Tuning a minibinder against a Sphaerobolus stellatus lectin domain

The target, a CCL2-like lectin domain-containing protein from Sphaerobolus stellatus: MQFLYIFTAFLLAPQVSFSLVTSPADGHYAILNAIISPQGSPVAITFNGNGNAAIVTPFIPGALNQTWTLTSASATTQTVHSTLNGLEVQPATGGDFIIVATPAGNAWTITTGTYTLIQNTRNTTSVGVAASTSGETVTIISGSGTSRERWVLLPV

The starting design, an 85-residue minibinder: MIEEILERASKLSEEQLRELARRVLEKLEAEGLGMKGFKVQHLEKMSKDLLIDFMYFVYEGLPAESKEEIAEFIEEVLEVLEEEQ

Predicted structure:
């Protein structure tokens, strides 16, 4: 049973998505946290003002403040910009959260295949959230592979 | 169980995988288990990787008592789609 064996290895090495780990196509996406609330209302990364930390709020189809543009910066990295206003997702200076601010070319390693991870290119940290609850701050966490750092990209 | 099922699904063409995801979404909506704000139209631009992620995401969010039924439904649709290859 090849898949069952891989499933066991997956518990020990969760990134094994069976050769499906790839960068997403450039384009426009809503970015949903992989934790689903008890009401089945997933939360999406949401623009919360220039220079502010991004937050998660309930997903609303077509909401421009929940639409992000992924653009290749290298063969393996992409920048993330608010489709609404072109401001860029960046790690906060001196904090453990992301901000959305004037573009500076901050690229992320974004991979799909068993959840989407949005990883800092210079260390092992990734974009996450403490809870899948409306208003929670989008943070930078240790890349432990928990559901808090797992996302689903919805092309829009 | 679901990982094994989704490994089989990954061998379908992108269009067949999208059809599987569409049928899963429709089944869930019919049973009152659909995700709020998500529409079948969202599937139209998904690559295979995103379709697999989506199905796993939706499955993991189900009530425990529904998971076996939905996994069996996915297998039934898979068998139909695999025969069309």
């Amino acid at each position: 049973m090849q898949f069952l064996y891989i499933f066991t290895a997956f518990l020990l090495a969760p990134q094994v998505s069976f050769s499906l780990v790839t960068s997403p196509a450039d384009g426009h996406y809503a970015i949903l946290n992989a934790i689903i609330s008890p009401q089945g209302s997933p939360v999406a990364i949401t623009f919360n003002g220039n220079g502010n930390a991004a937050i998660v709020t309930p997903f609303i189809p077509g909401a421009l403040n929940q639409t992000w543009t992924l653009t290749s910066a290298s063969a393996t990295t992409q920048t993330v910009h608010s489709t609404l206003n072109g401001l860029e997702v960046q790690p906060a200076t001196g904090g453990d959260f992301i901000i959305v601010a004037t573009p500076a070319g901050n690229a992320w390693t974004i991979t799909t295949g068993t959840y989407t991870l949005i990883q800092n290119t210079r260390n092992t940290t990734s974009v996450g959230v403490a809870a899948s609850t409306s208003g929670e701050t989008v943070t930078i966490i240790s890349g432990s592979g928990t559901s808090r750092e797992r996302w689903v990209l919805l092309p829009v | 169980m679901i990982e094994e099922i989704l490994e089989r699904a990954s061998k379908l063409s992108e269009e067949q995988l999208r059809e599987l995801a569409r049928r899963v979404l429709e089944k869930l909506e019919a049973e009152g288990l659909g995700m709020k704000g998500f529409k079948v139209q969202h599937l139209e631009k998904m690559s295979k990787d995103l379709l697999i992620d989506f199905m796993y995401f939706v499955y993991e969010g189900l009530p425990a008592e529904s998971k076996e039924e939905i996994a069996e439904f996915i297998e039934e649709v898979l068998e139909v789609l695999e025969e069309e290859q």

The site combines strand residues of the target, including L32 and V152 through P155, with loop residues such as I36, F59 and T112 through Y115. The binder faces it with helices 3 and 4 and nearby loops. Every structure and outcome here is a computational prediction, and none comes from an assay. Each variant is compared with the parent sequence, meaning the best design so far.

1. Q: What does D53N do? Binder D53, in helix 4, packs against target T114 and Y115 and hydrogen-bonds to their backbone. A: The mutation is predicted to destabilize the complex, and no reliable pose emerges. Asparagine keeps the size of aspartate but loses the charge and trades an acceptor oxygen for a donor group, which may suit that backbone less well.

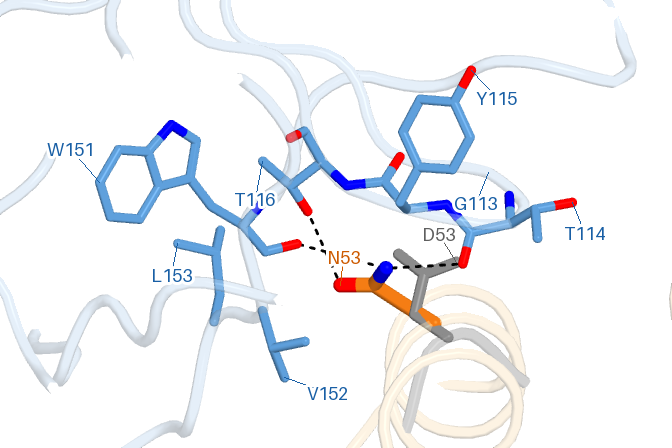
D53N near target T114, Y115 and T116, with the old side chain in gray, the new one in orange and target residues in blue. Each close-up shows one of several predicted models, with close polar atoms joined by dashes; a bond that most other predictions lack is treated as absent in the text.

2. Q: How does K36A fare? This binder loop lysine only grazes target G40, S41 and P42. A: The modelled interface deteriorates sharply, leaving the binder's placement uncertain. Such light contacts do not explain the loss, though a long polar side chain may help this loop hold its shape.

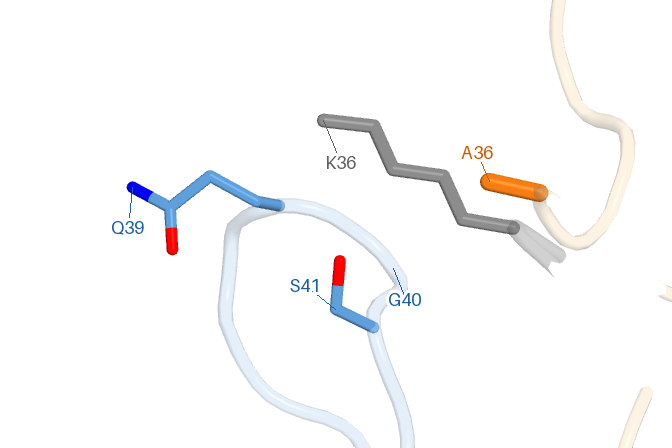
K36A laid onto the parent's pose, beside target Q39, G40 and S41.

3. Q: What about I52F, at a helix 4 position with no steady target contact? A: The prediction is essentially unchanged, so the parent stays. F52 reaches target L20. Binder M35 moves from target I36 to P38, while binder D53 gives up T114 for hydrogen bonds to the backbone of G113 and T116. The gains and losses may simply cancel.

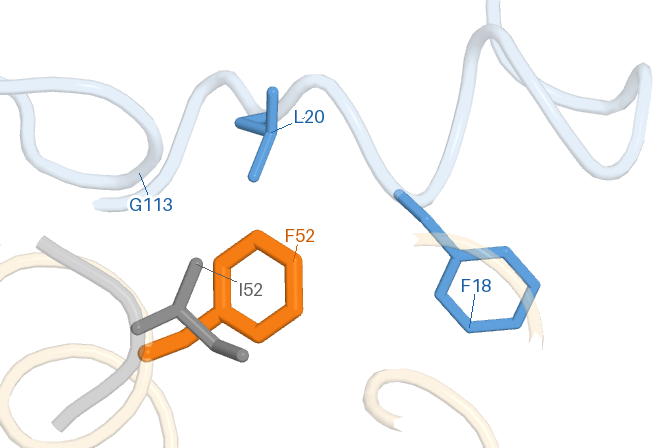
I52F with target F18, L20 and G113.

4. Q: What happens with Y56F, which removes the hydroxyl from a helix 4 tyrosine resting against target Y115? A: The modelled interface is about as good as before, and the mutation is not kept. F56 has no steady contact, and binder M35 loses target I36. The tyrosine's contact with Y115 apparently contributes little.

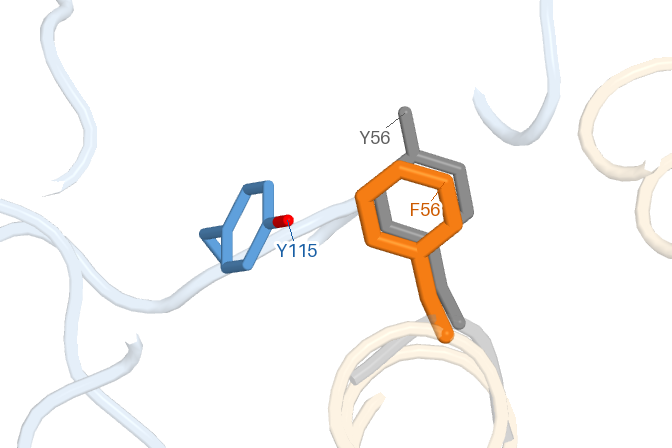
Y56F beside target Y115.

5. Q: What comes of E3D+I52K? Neither binder residue, E3 in helix 1 or I52 in helix 4, touches the target steadily. A: The pair is expected to make little difference and is set aside. D3 still lacks steady contact, and K52 just brushes target G113. Binder M35 loses target I36, and binder D49 loses its hydrogen bond to T112. Position 52 seems tolerant, having accepted both a ring and a charge.

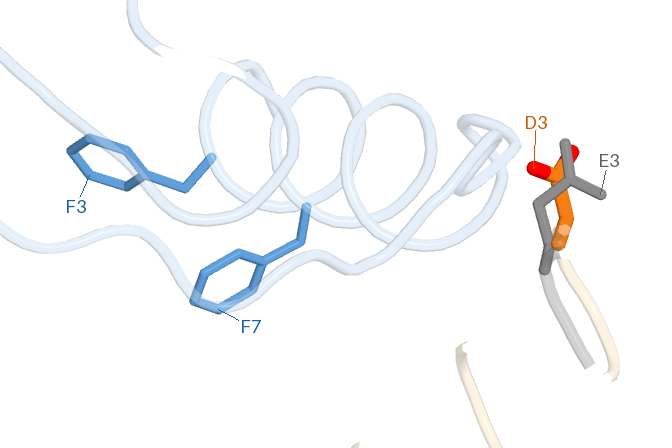
E3D with target F3 and F7.

6. Q: How does the complex respond to H42M+L50F? Binder H42, in helix 3, lies against target F59 and P61, while L50, in helix 4, sits on target T112, L153 and P155. A: The pair is predicted to destabilize the complex severely, with no dependable pose. Methionine removes a ring, and phenylalanine may crowd the space that leucine fills. Either or both could be responsible.

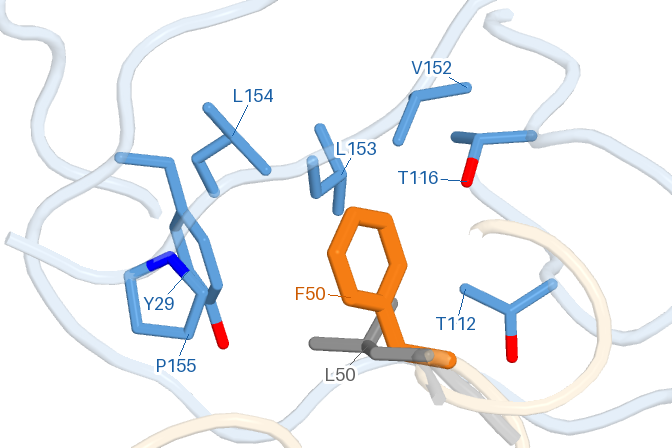
L50F laid onto the parent's pose, among target residues including T112, L153 and P155.

7. Q: What does Y56E do, putting an acid in place of the binder tyrosine that lies against target Y115? A: The modelled interface improves greatly, and this becomes the parent sequence. The pose shifts, with E56 still against Y115 and the backbone of binder F57 now hydrogen-bonding to it. Binder K45 loses its bond to target V156, and D53 leaves T114. Since phenylalanine brought no gain, replacing the ring with a flexible, charged side chain may be what lets the helix settle differently.

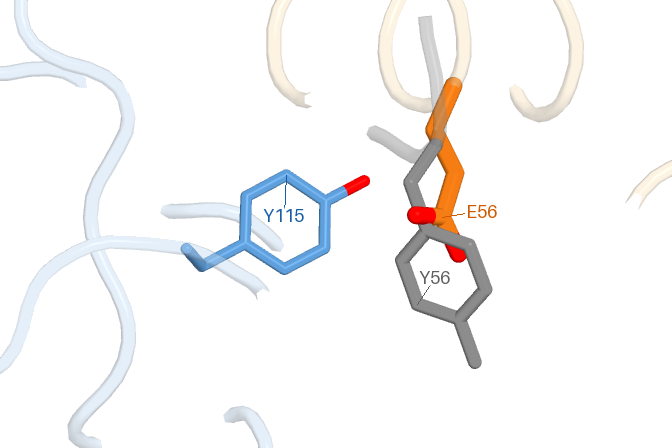
Y56E beside target Y115.

8. Q: And D49S+D53T? In helix 4, binder D49 touches and hydrogen-bonds to target T112, while D53 touches Y115 and bonds to its backbone. A: This is expected to hurt badly, and the binder finds no convincing pose. Short, neutral hydroxyl side chains probably cannot reproduce the carboxylates' bonds. That fits D53N, though the effects of the two mutations cannot be separated here.

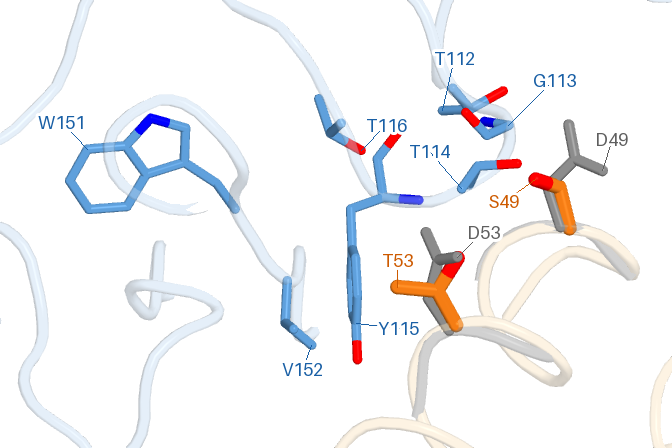
D49S+D53T laid onto the parent's pose, near target T112 through T116.

9. Q: What is the effect of H42Q? In the current pose, this helix 3 histidine leans on target L154. A: The modelled interface deteriorates markedly. Q42 only skims L154 and P155, although binder K45 regains its hydrogen bond to the backbone of target V156. Glutamine keeps polarity but lacks a ring, suggesting that a flat packing surface matters here.

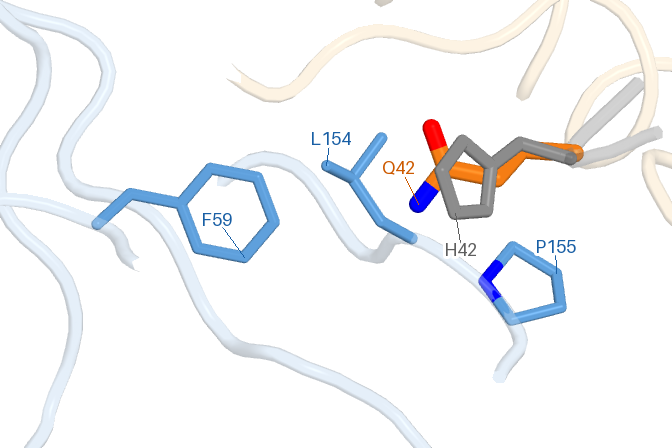
H42Q with target F59, L154 and P155.

10. Q: How does M35I turn out? This binder loop methionine now makes only glancing contact with target P42. A: The mutation is predicted to destabilize the complex substantially. Yet I35 packs against P42, and hydrogen bonds appear from binder K45 to target V156, D49 to T22, and the E56 backbone to Y115. The contacts do not account for the result. Perhaps branching close to the backbone strains the loop.

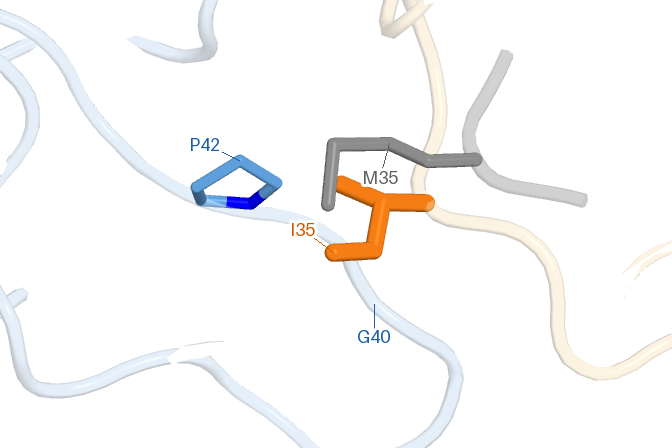
M35I beside target G40 and P42.

11. Q: What follows from S47N+G61A? Binder S47, in a loop, has no steady target contact, and G61, in helix 4, is just within reach of target I36. A: The pair is expected to help, and both mutations are carried forward. N47 makes no steady contact either, while A61 nestles against I36. Alanine adds a nonpolar methyl group and favors helices more than glycine does. That is a plausible explanation, but neither mutation is tested alone.

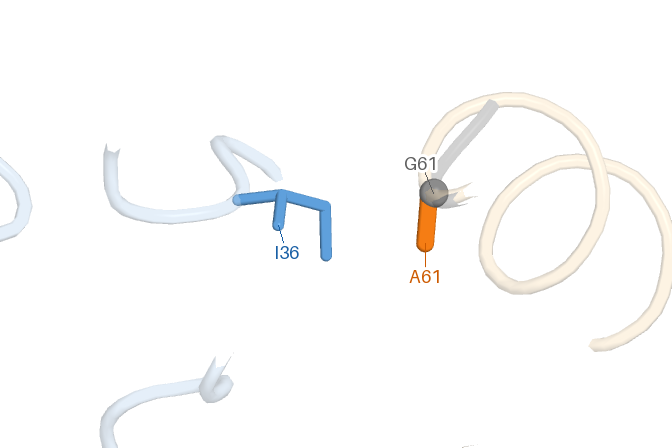
G61A beside target I36.

12. Q: What about F38L, at a binder loop residue that contacts target L32, F59 and L154? A: The modelled interface improves, making this the parent sequence. L38 keeps F59 and L154 but lets go of L32. Binder H42 now also reaches target F59, and binder M46 reaches L154. The smaller hydrophobic side chain probably lets its neighbors close in on this patch.

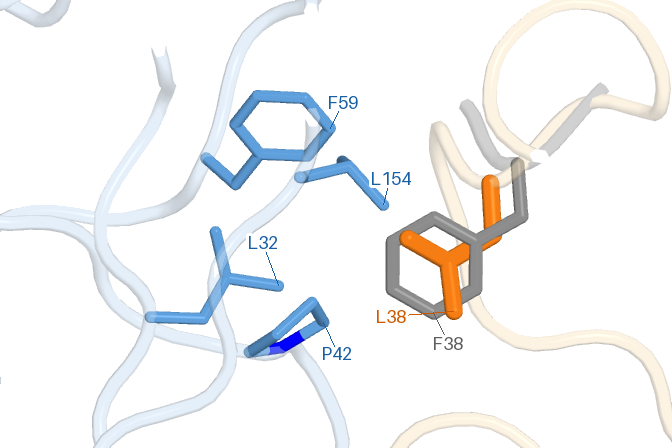
F38L with target L32, P42, F59 and L154.

13. Q: Where does K36Q+H42Y lead? Binder K36 brushes target S41, P42 and F59, and binder H42 packs against target F59 and L154. A: The prediction barely moves, and the parent is retained. Q36 lightly touches P42 and F59, while Y42 keeps the histidine's partners and adds V156. Binder F54 gains target L154 as L38 loses it. Alongside H42Q, this suggests that position 42 favors a ring, although tyrosine is only tested in this pair.

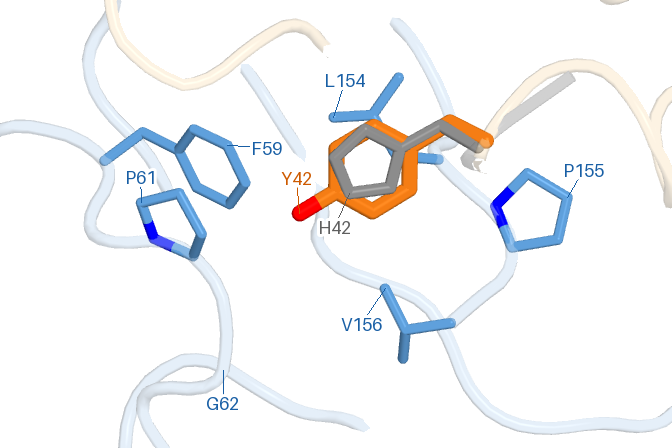
H42Y among target residues including F59, L154 and V156.

14. Q: What does F54Y bring? This helix 4 phenylalanine sits at the fringe of target L154. A: It is expected neither to help nor to hurt, so the parent stands. Y54 has no steady target contact, and binder L38 loses target F59. The added hydroxyl seems to find no useful partner.

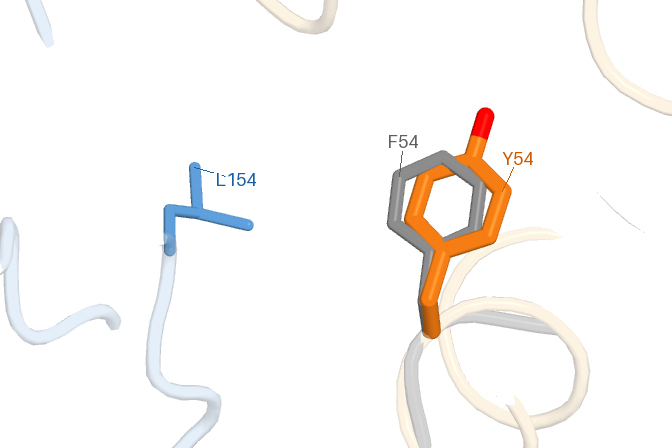
F54Y near target L154.

15. Q: What happens with K36E, reversing the charge of the binder loop residue that grazes target S41, P42 and F59? A: The modelled interface holds roughly level, and the mutation is not adopted. E36 lightly touches P42 and F59, and binder F54 gains target L154. Positive charge appears unnecessary. Length or polarity may matter more, although alanine was tested on an earlier parent.

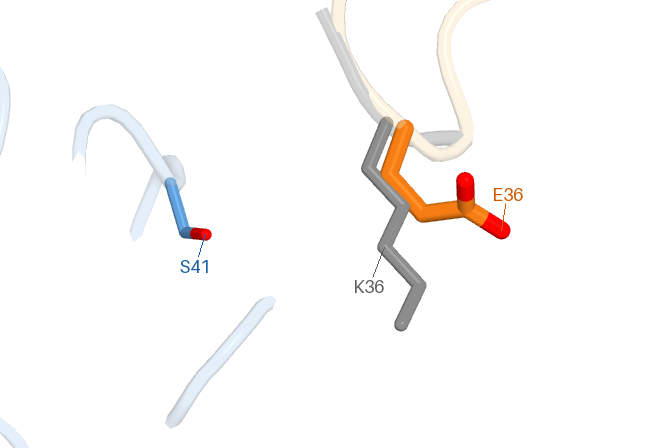
K36E beside target S41.

The best design carries F38L+S47N+Y56E+G61A. Its modelled interface is confident and greatly improved over the start.

Final sequence: MIEEILERASKLSEEQLRELARRVLEKLEAEGLGMKGLKVQHLEKMNKDLLIDFMEFVYEALPAESKEEIAEFIEEVLEVLEEEQ

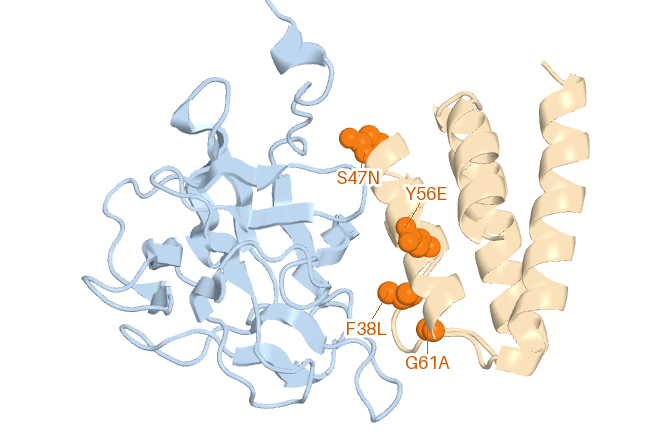
The final complex, with the target in pale blue, the binder in pale orange and the side chains that differ from the start as orange spheres.

So what does this target want? The predictions favor nonpolar packing across its strands and nearby loops. Binder F57 covers target L32, A34, I36, P42 and V152, while binder M46 and L50 together cover L153 through P155, with K45 also on P155. Against target F59 and L154, leucine is favored over phenylalanine at binder position 38, alongside a ring at 42. Near target I36, the best design has a flexible methionine at 35 and an alanine at 61, the latter tested only with S47N.

Along the target's T112 to Y115 loop, the predictions favor acidic binder residues: D49 bonding to T112, D53 bonding to the backbone of Y115, and E56 lying against Y115. Binder position 36 appears to want a long polar side chain of either charge, while 52 and 54 tolerate the changes tried. The predictions argue against neutralizing D53, alanine at 36, isoleucine at 35, glutamine at 42, and the pairs H42M+L50F and D49S+D53T.